# Side-chain swaps in a nanobody against ribosomal protein uL22

The target is large ribosomal subunit protein uL22 from Desulfatibacillum aliphaticivorans.

Target sequence: MQVKATAKYMRVSPQKVRKVADAVKGKPVEAGLNVLQFMPQKSAAMIAKVIRSAVANAEVGGVDVDDLVIKGVIADQGPTLKRFRARAQGRGARILKRTSHITVVLEQ

Starting nanobody (numbered sequentially, not by an antibody scheme): QLQLVESGGGLVQAGGSLRLSCTASGSTVAEGWFRQGPGKEREFVAVIAVSTGSTYYVDSVKGRFTISRDNAKNTLYLQMNSLKSEDTAVYYCAAIHVSNPSRLYWGKGTRVTVSS

Backbone model:
Amino acid sequence: MQVKATAKYMRVSPQKVRKVADAVKGKPVEAGLNVLQFMPQKSAAMIAKVIRSAVANAEVGGVDVDDLVIKGVIADQGPTLKRFRARAQGRGARILKRTSHITVVLEQ
Amino acid sequence: QLQLVESGGGLVQAGGSLRLSCTASGSTVAEGWFRQGPGKEREFVAVIAVSTGSTYYVDSVKGRFTISRDNAKNTLYLQMNSLKSEDTAVYYCAAIHVSNPSRLYWGKGTRVTVSS
Repeated sequence: MQVKATAKYMRVSPQKVRKVADAVKGKPVEAGLNVLQFMPQKSAAMIAKVIRSAVANAEVGGVDVDDLVIKGVIADQGPTLKRFRARAQGRGARILKRTSHITVVLEQ
Repeated sequence: QLQLVESGGGLVQAGGSLRLSCTASGSTVAEGWFRQGPGKEREFVAVIAVSTGSTYYVDSVKGRFTISRDNAKNTLYLQMNSLKSEDTAVYYCAAIHVSNPSRLYWGKGTRVTVSS
């Protein structure tokens, strides 16, 4: 049985998410959350939040969190956001910010 | 409250080895090491989940450093091999207490100097 949760439009690049995903793939949920708490990257906190959402979904379905393993953390590219910043000489410039859709898959 | 006491720091030549120890005064769910080099921000080094033994390392130390734990002694270790001058830092033990899982507890640190 698999349970998942997706967080869309997260302000982190997919490459950064995938790097942290390797730290937790295949781990029991509790061990994965504990590892992420030590990691300073913004993506670690984001992934932890999505894991907790997936756990909540599993608990609604009657699944005990102790039976869950992190099957995967999938990063899909979301829209690229455009920001304007003032520059010297009175011109603005566009700055591109990548986003991600993060899907956590838990497996019983 | 959780008390963490590090030991084992010192001066070592490049290419050498050193083992750090950290003794915890209470029960933990995860323990790890951070380091802060001169003029740098504190950085994560390694972590171990106590119940499973699962580990994770920052890329710069993989293959050279090993985190481990002696459960009977409630003691965390960091075996550091093939040391480089870049490894010079104050090394801090950190842990998550079973009673307060939202907080990291920190030791005072132990200094490691790698001479070349």

All structures and effects on binding described here are computed, and none has been measured.

## Binder positions near target F38 and P28

The first step swaps A94->Y in the binder, where alanine only grazes target F38. Computed against the starting design, the swap is strongly negative for binding. The variant cannot be placed on the target with confidence, possibly because a tyrosine ring needs the space that F38 occupies. The start remains the working design.

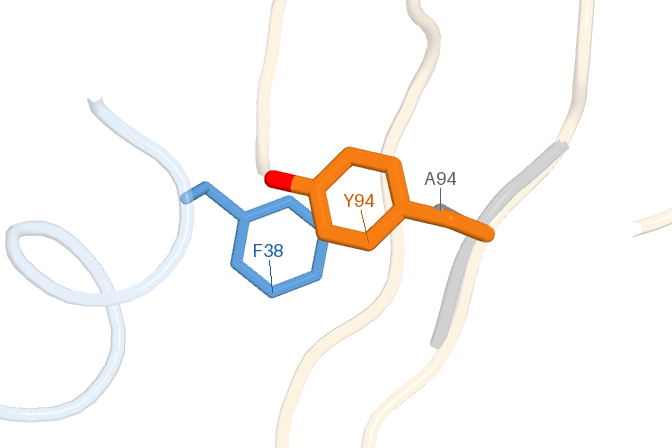
A94->Y beside target F38, overlaid on the earlier design's pose, with the old side chain gray, the new one orange and the target blue. Dashes in these pictures mark polar contacts in a single prediction; the description keeps to bonds found in a majority of the models.

The swap G32->L adds a side chain to a glycine that also lies at the edge of target F38. The model suggests that it greatly loosens binding relative to the working design. No reliable complex emerges. Leucine may crowd F38, or the binder's backbone may need glycine's flexibility here.

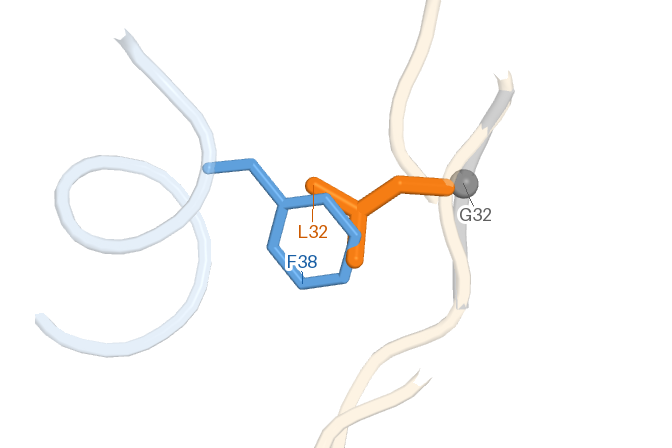
G32->L near target F38, overlaid on the earlier design's pose.

The next step combines T52->D and Y56->I. The threonine lightly touches target P28 and A31, while the tyrosine rests against target A23, V35 and M39. This variant is predicted to be a far better binder, and it becomes the working design. D52 now sits against P28, and I56 keeps the tyrosine's partners while adding target K27. A branched aliphatic side chain may fit this largely nonpolar patch better than a ring, but the gain cannot be assigned to either swap alone.

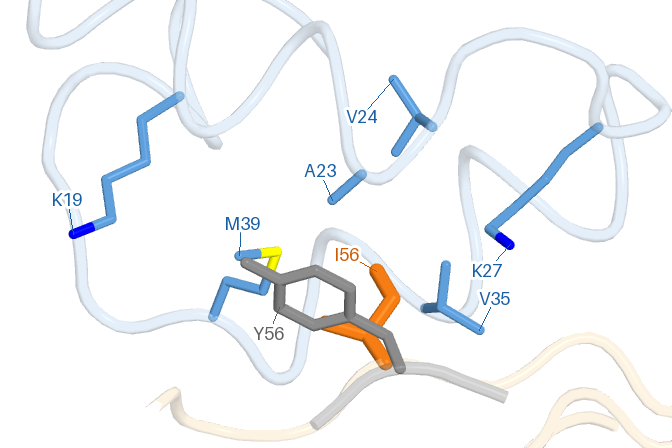
Y56->I among target K19, A23, V24, K27, V35 and M39.

V47->F replaces a valine that lies against target V35 and F38. The predicted outcome for engagement of the target is a large loss. With no dependable placement, the new contacts are unknown. Valine probably fills the available room already, so the extra hydrophobic bulk has nowhere to go.

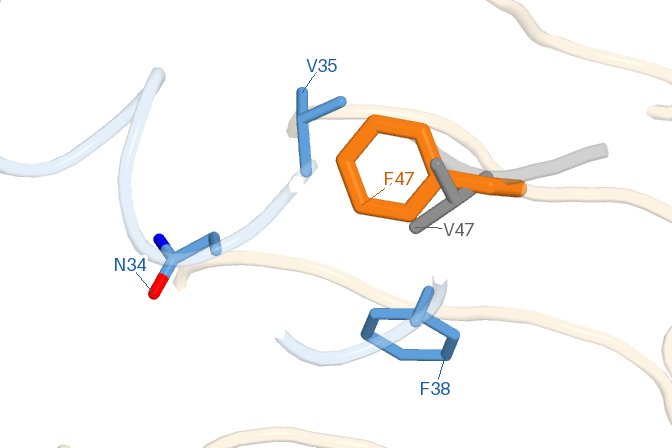
V47->F with target N34, V35 and F38.

D52->S exchanges the aspartate resting on target P28 for a smaller, neutral residue. The computed consequence is greatly weakened binding, and D52 stays. The model finds no convincing arrangement of the two chains. Aspartate's size or charge may matter beside the loop carrying target K27, although no salt bridge from D52 is modeled.

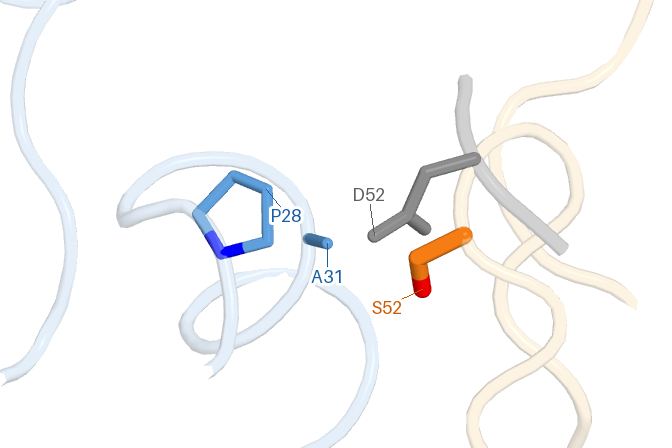
D52->S with target P28 and A31.

A30->L enlarges a binder alanine that sits against target N34 and F38. Given this swap, the model expects sharply diminished binding. The variant has no trustworthy bound position, which suggests that the target helix passes close enough to admit a methyl group but not leucine.

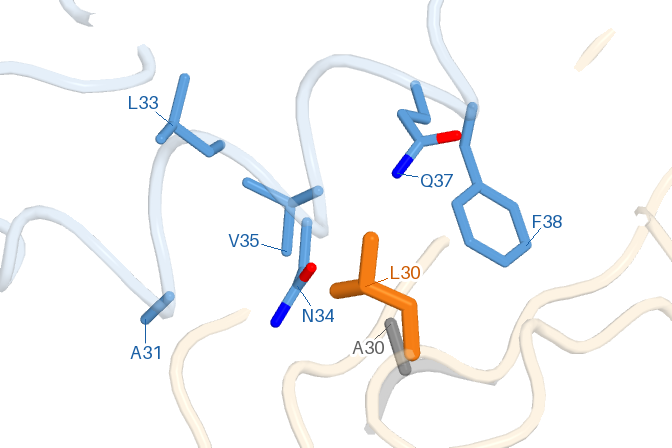
A30->L overlaid on the earlier design's pose, with target A31, L33, N34, V35, Q37 and F38.

The swaps E31->F and A95->Y put aromatic rings at two binder positions that barely reach target F38. Computed against the working design, the pair is strongly negative for binding. Neither ring makes more than glancing contact with F38, and binder A30 loses its contact with target N34. The added bulk may disturb the binder's surface, though either swap could be responsible.

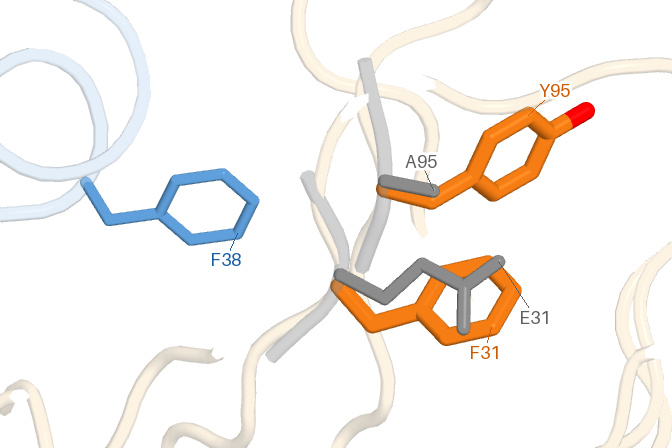
E31->F and A95->Y near target F38.

## The target's K27 loop and adjoining helices

S54->R and S102->M come together in one step. S54 leans on target K27, and S102 just brushes target Q37. The model suggests that the pair loosens binding greatly, and it yields no reliable complex. Repulsion between the new arginine and K27 is plausible, but the methionine's share is unknown.

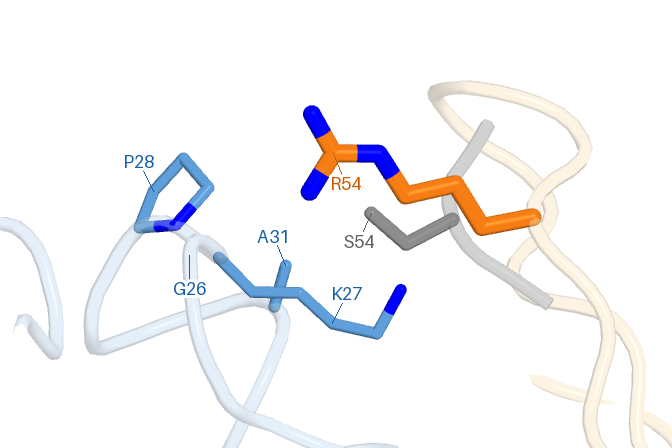
S54->R with target G26, K27, P28 and A31.

I56->F puts a ring in place of the isoleucine that contacts target A23, K27, V35 and M39. The variant is predicted to be a worse binder than the working design. F56 retains A23 and M39 but gives up K27 and V35, and binder A30 no longer rests on target N34. Both side chains are hydrophobic, so shape is the likelier explanation.

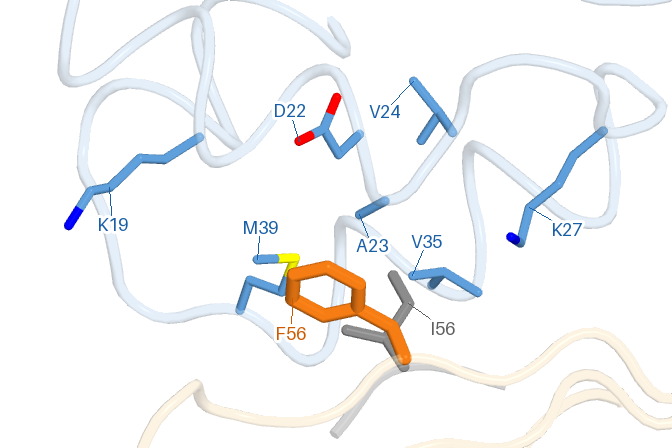
I56->F among target K19, D22, A23, V24, K27, V35 and M39.

A49->E introduces a longer, charged side chain where alanine meets target A31. The modeled outcome for target engagement is a large loss. Glutamate keeps A31, reaches target V35 and forms a hydrogen bond to target N34. However, binder A30, D52 and S54 lose their contacts with target N34, P28 and K27, respectively. Making room for glutamate appears to shift the binder, at a cost that the local gains do not repay.

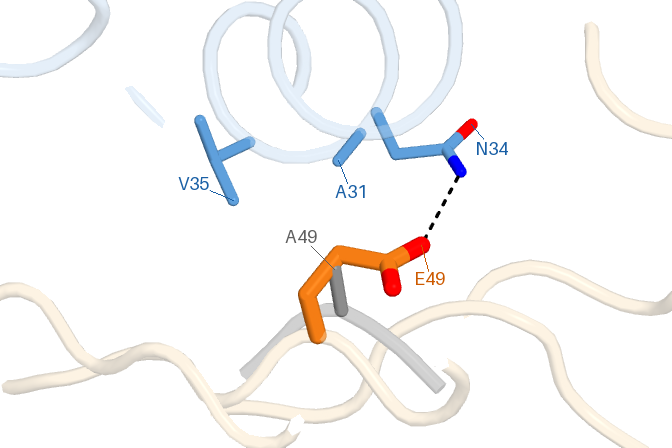
A49->E with target A31, N34 and V35.

## The helical face around target N34 and its borders

I96->L moves the branch point of a side chain that lies on target Q37 and F38. The predicted consequence is strengthened binding, and L96 joins the working design. Leucine keeps both partners and also reaches target N34. The two residues are isomers, so the benefit probably comes from a closer match to the helix surface.

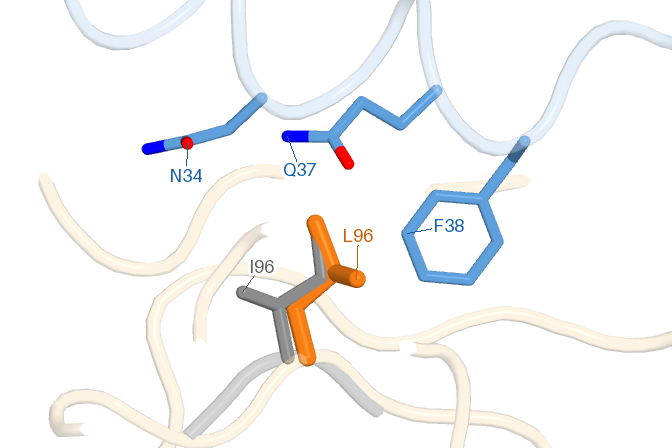
I96->L with target N34, Q37 and F38.

G32->V places a compact, branched side chain at the glycine bordering target F38. Given this swap, the model expects greatly diminished binding. As with leucine, no credible complex forms. The two results suggest that this position has little tolerance for bulk, whether because of crowding or backbone strain.

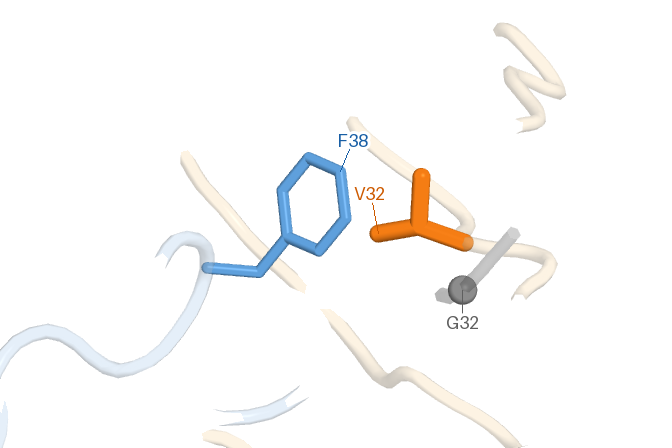
G32->V near target F38.

Another step pairs S51->G with I56->T. The serine skims target E30 and A31, and the isoleucine covers target A23, K27, V35 and M39. Computed against the working design, the combination is strongly negative for binding. G51 has no stable target contact, and T56 only grazes A23, K27 and V35. Binder S54 gains a hydrogen bond to K27, but binder T55 loses its backbone hydrogen bond to that residue, and binder A30 parts from target N34. Threonine is probably too small and polar for this patch, although a more flexible loop at G51 may contribute.

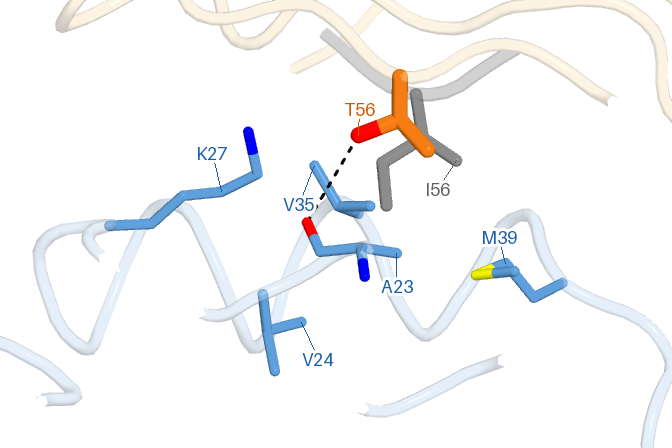
I56->T among target A23, V24, K27, V35 and M39.

A49->Y substitutes an aromatic ring for the methyl group touching target A31. The model suggests much looser binding than in the working design. It cannot settle on a placement for the variant, consistent with a gap too narrow for either tyrosine or glutamate.

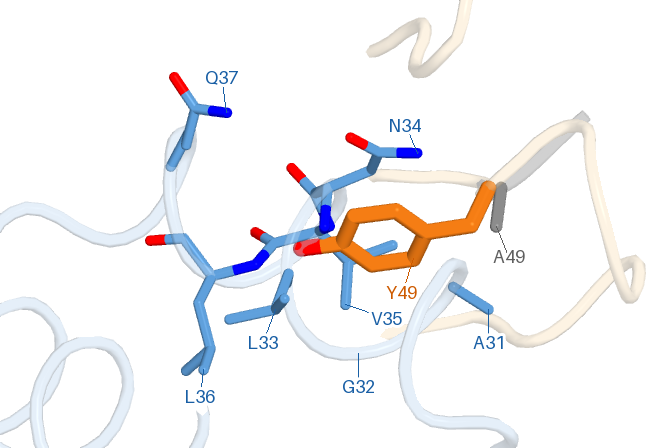
A49->Y overlaid on the earlier design's pose, with target residues A31 through Q37.

V29->T replaces a methyl group with a hydroxyl on the valine that rests against target N34. The variant is predicted to be a worse binder than the working design. T29 keeps only a faint contact with N34. Because the shapes are so similar, the loss likely reflects the hydroxyl's preference for water over close packing.

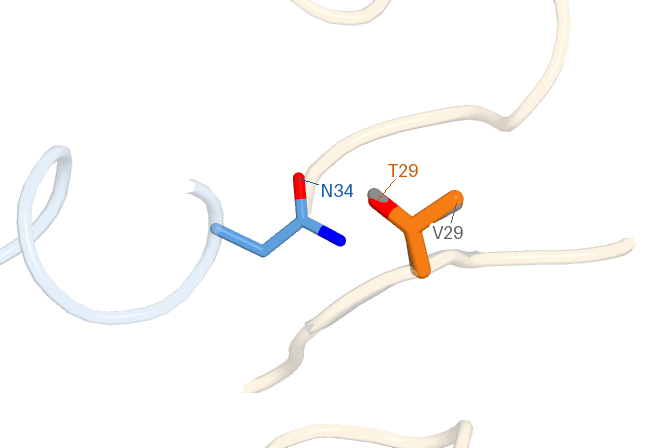
V29->T beside target N34.

L104->R puts a long, positively charged side chain where leucine lies against target F38. The computed outcome for engagement of the target is an improvement, and R104 is carried forward. Arginine forms a hydrogen bond to the backbone of F38. Binder F34, F44 and A94 gain contacts with target P40, M39 and F38, respectively, while binder L96 leaves target N34 and binder P101 loses its backbone hydrogen bond to target Q37. Backbone carbonyls at the end of a helix are often free to accept hydrogen bonds, and this one may draw the binder toward the following loop.

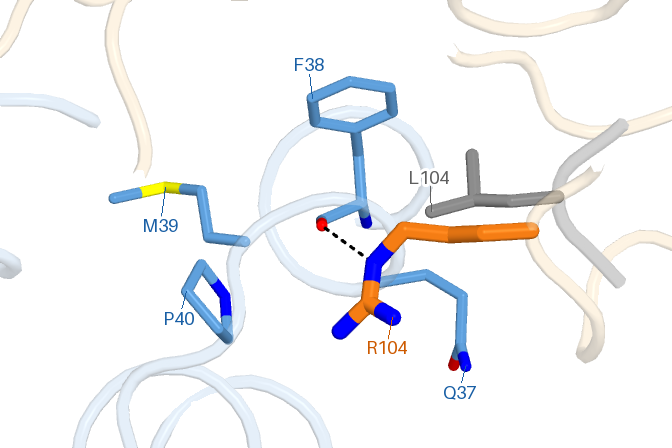
L104->R with target Q37, F38, M39 and P40.

A49->V adds two methyl groups to the alanine facing target A31. The expected consequence is greatly weakened binding, so A49 stays. Valine contacts target V35 instead, and binder V47 loses that partner. Binder A30 and F44 also lose target N34 and M39, respectively, although binder S102 gains a backbone hydrogen bond to target Q37. Even a modest, nonpolar enlargement seems enough to unseat the surrounding contacts.

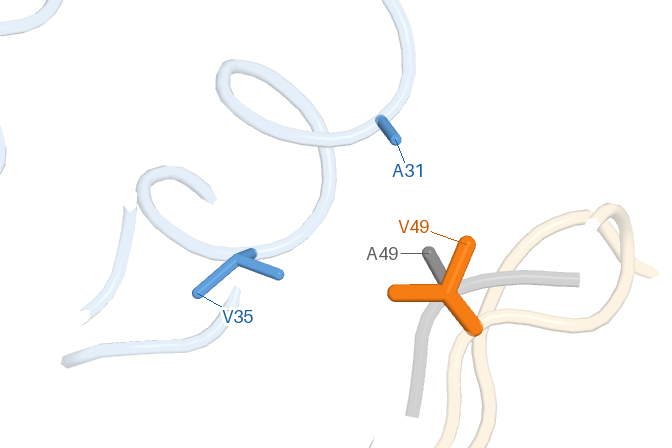
A49->V with target A31 and V35.

## The interface as a whole

The best design carries T52->D, Y56->I, I96->L and L104->R. It is predicted to bind far better than the start, and its interface is modeled with confidence.

Final sequence: QLQLVESGGGLVQAGGSLRLSCTASGSTVAEGWFRQGPGKEREFVAVIAVSDGSTIYVDSVKGRFTISRDNAKNTLYLQMNSLKSEDTAVYYCAALHVSNPSRRYWGKGTRVTVSS

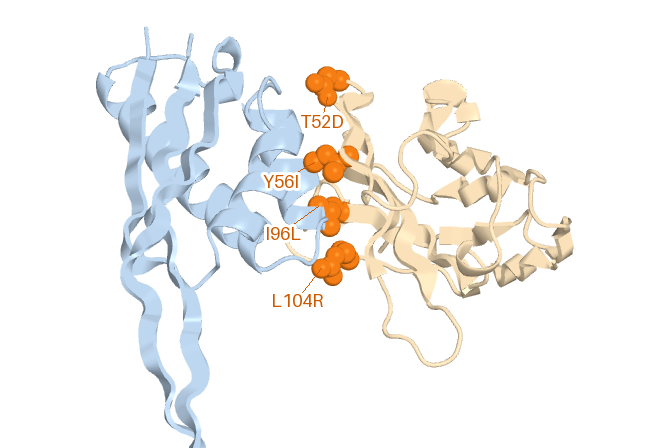
The whole final complex, with the target pale blue, the binder pale orange and the side chains that differ from the start as orange spheres.

The predictions favor a binder that surrounds target F38 with a close-fitting nonpolar surface, built here from binder A30, F34, F44, V47, A94 and L96. Leucine is preferred to isoleucine at 96, and valine to threonine at 29. At 104, an arginine that can bond to the target backbone is preferred to leucine.

Across target A23, K27, V35 and M39, the predictions favor a branched aliphatic residue at binder position 56, with aspartate at 52 against target P28. A backbone hydrogen bond from binder T55 to target K27 and a salt bridge from binder D59 to target K19 complete the modeled site, though no swap tests those two positions.

The main thing to avoid is added bulk where the chains appear to fit closely. The predictions favor keeping binder A30, G32, V47, A49 and A94, since every enlargement tried at these positions greatly weakens computed binding, even when the new side chain makes contacts of its own.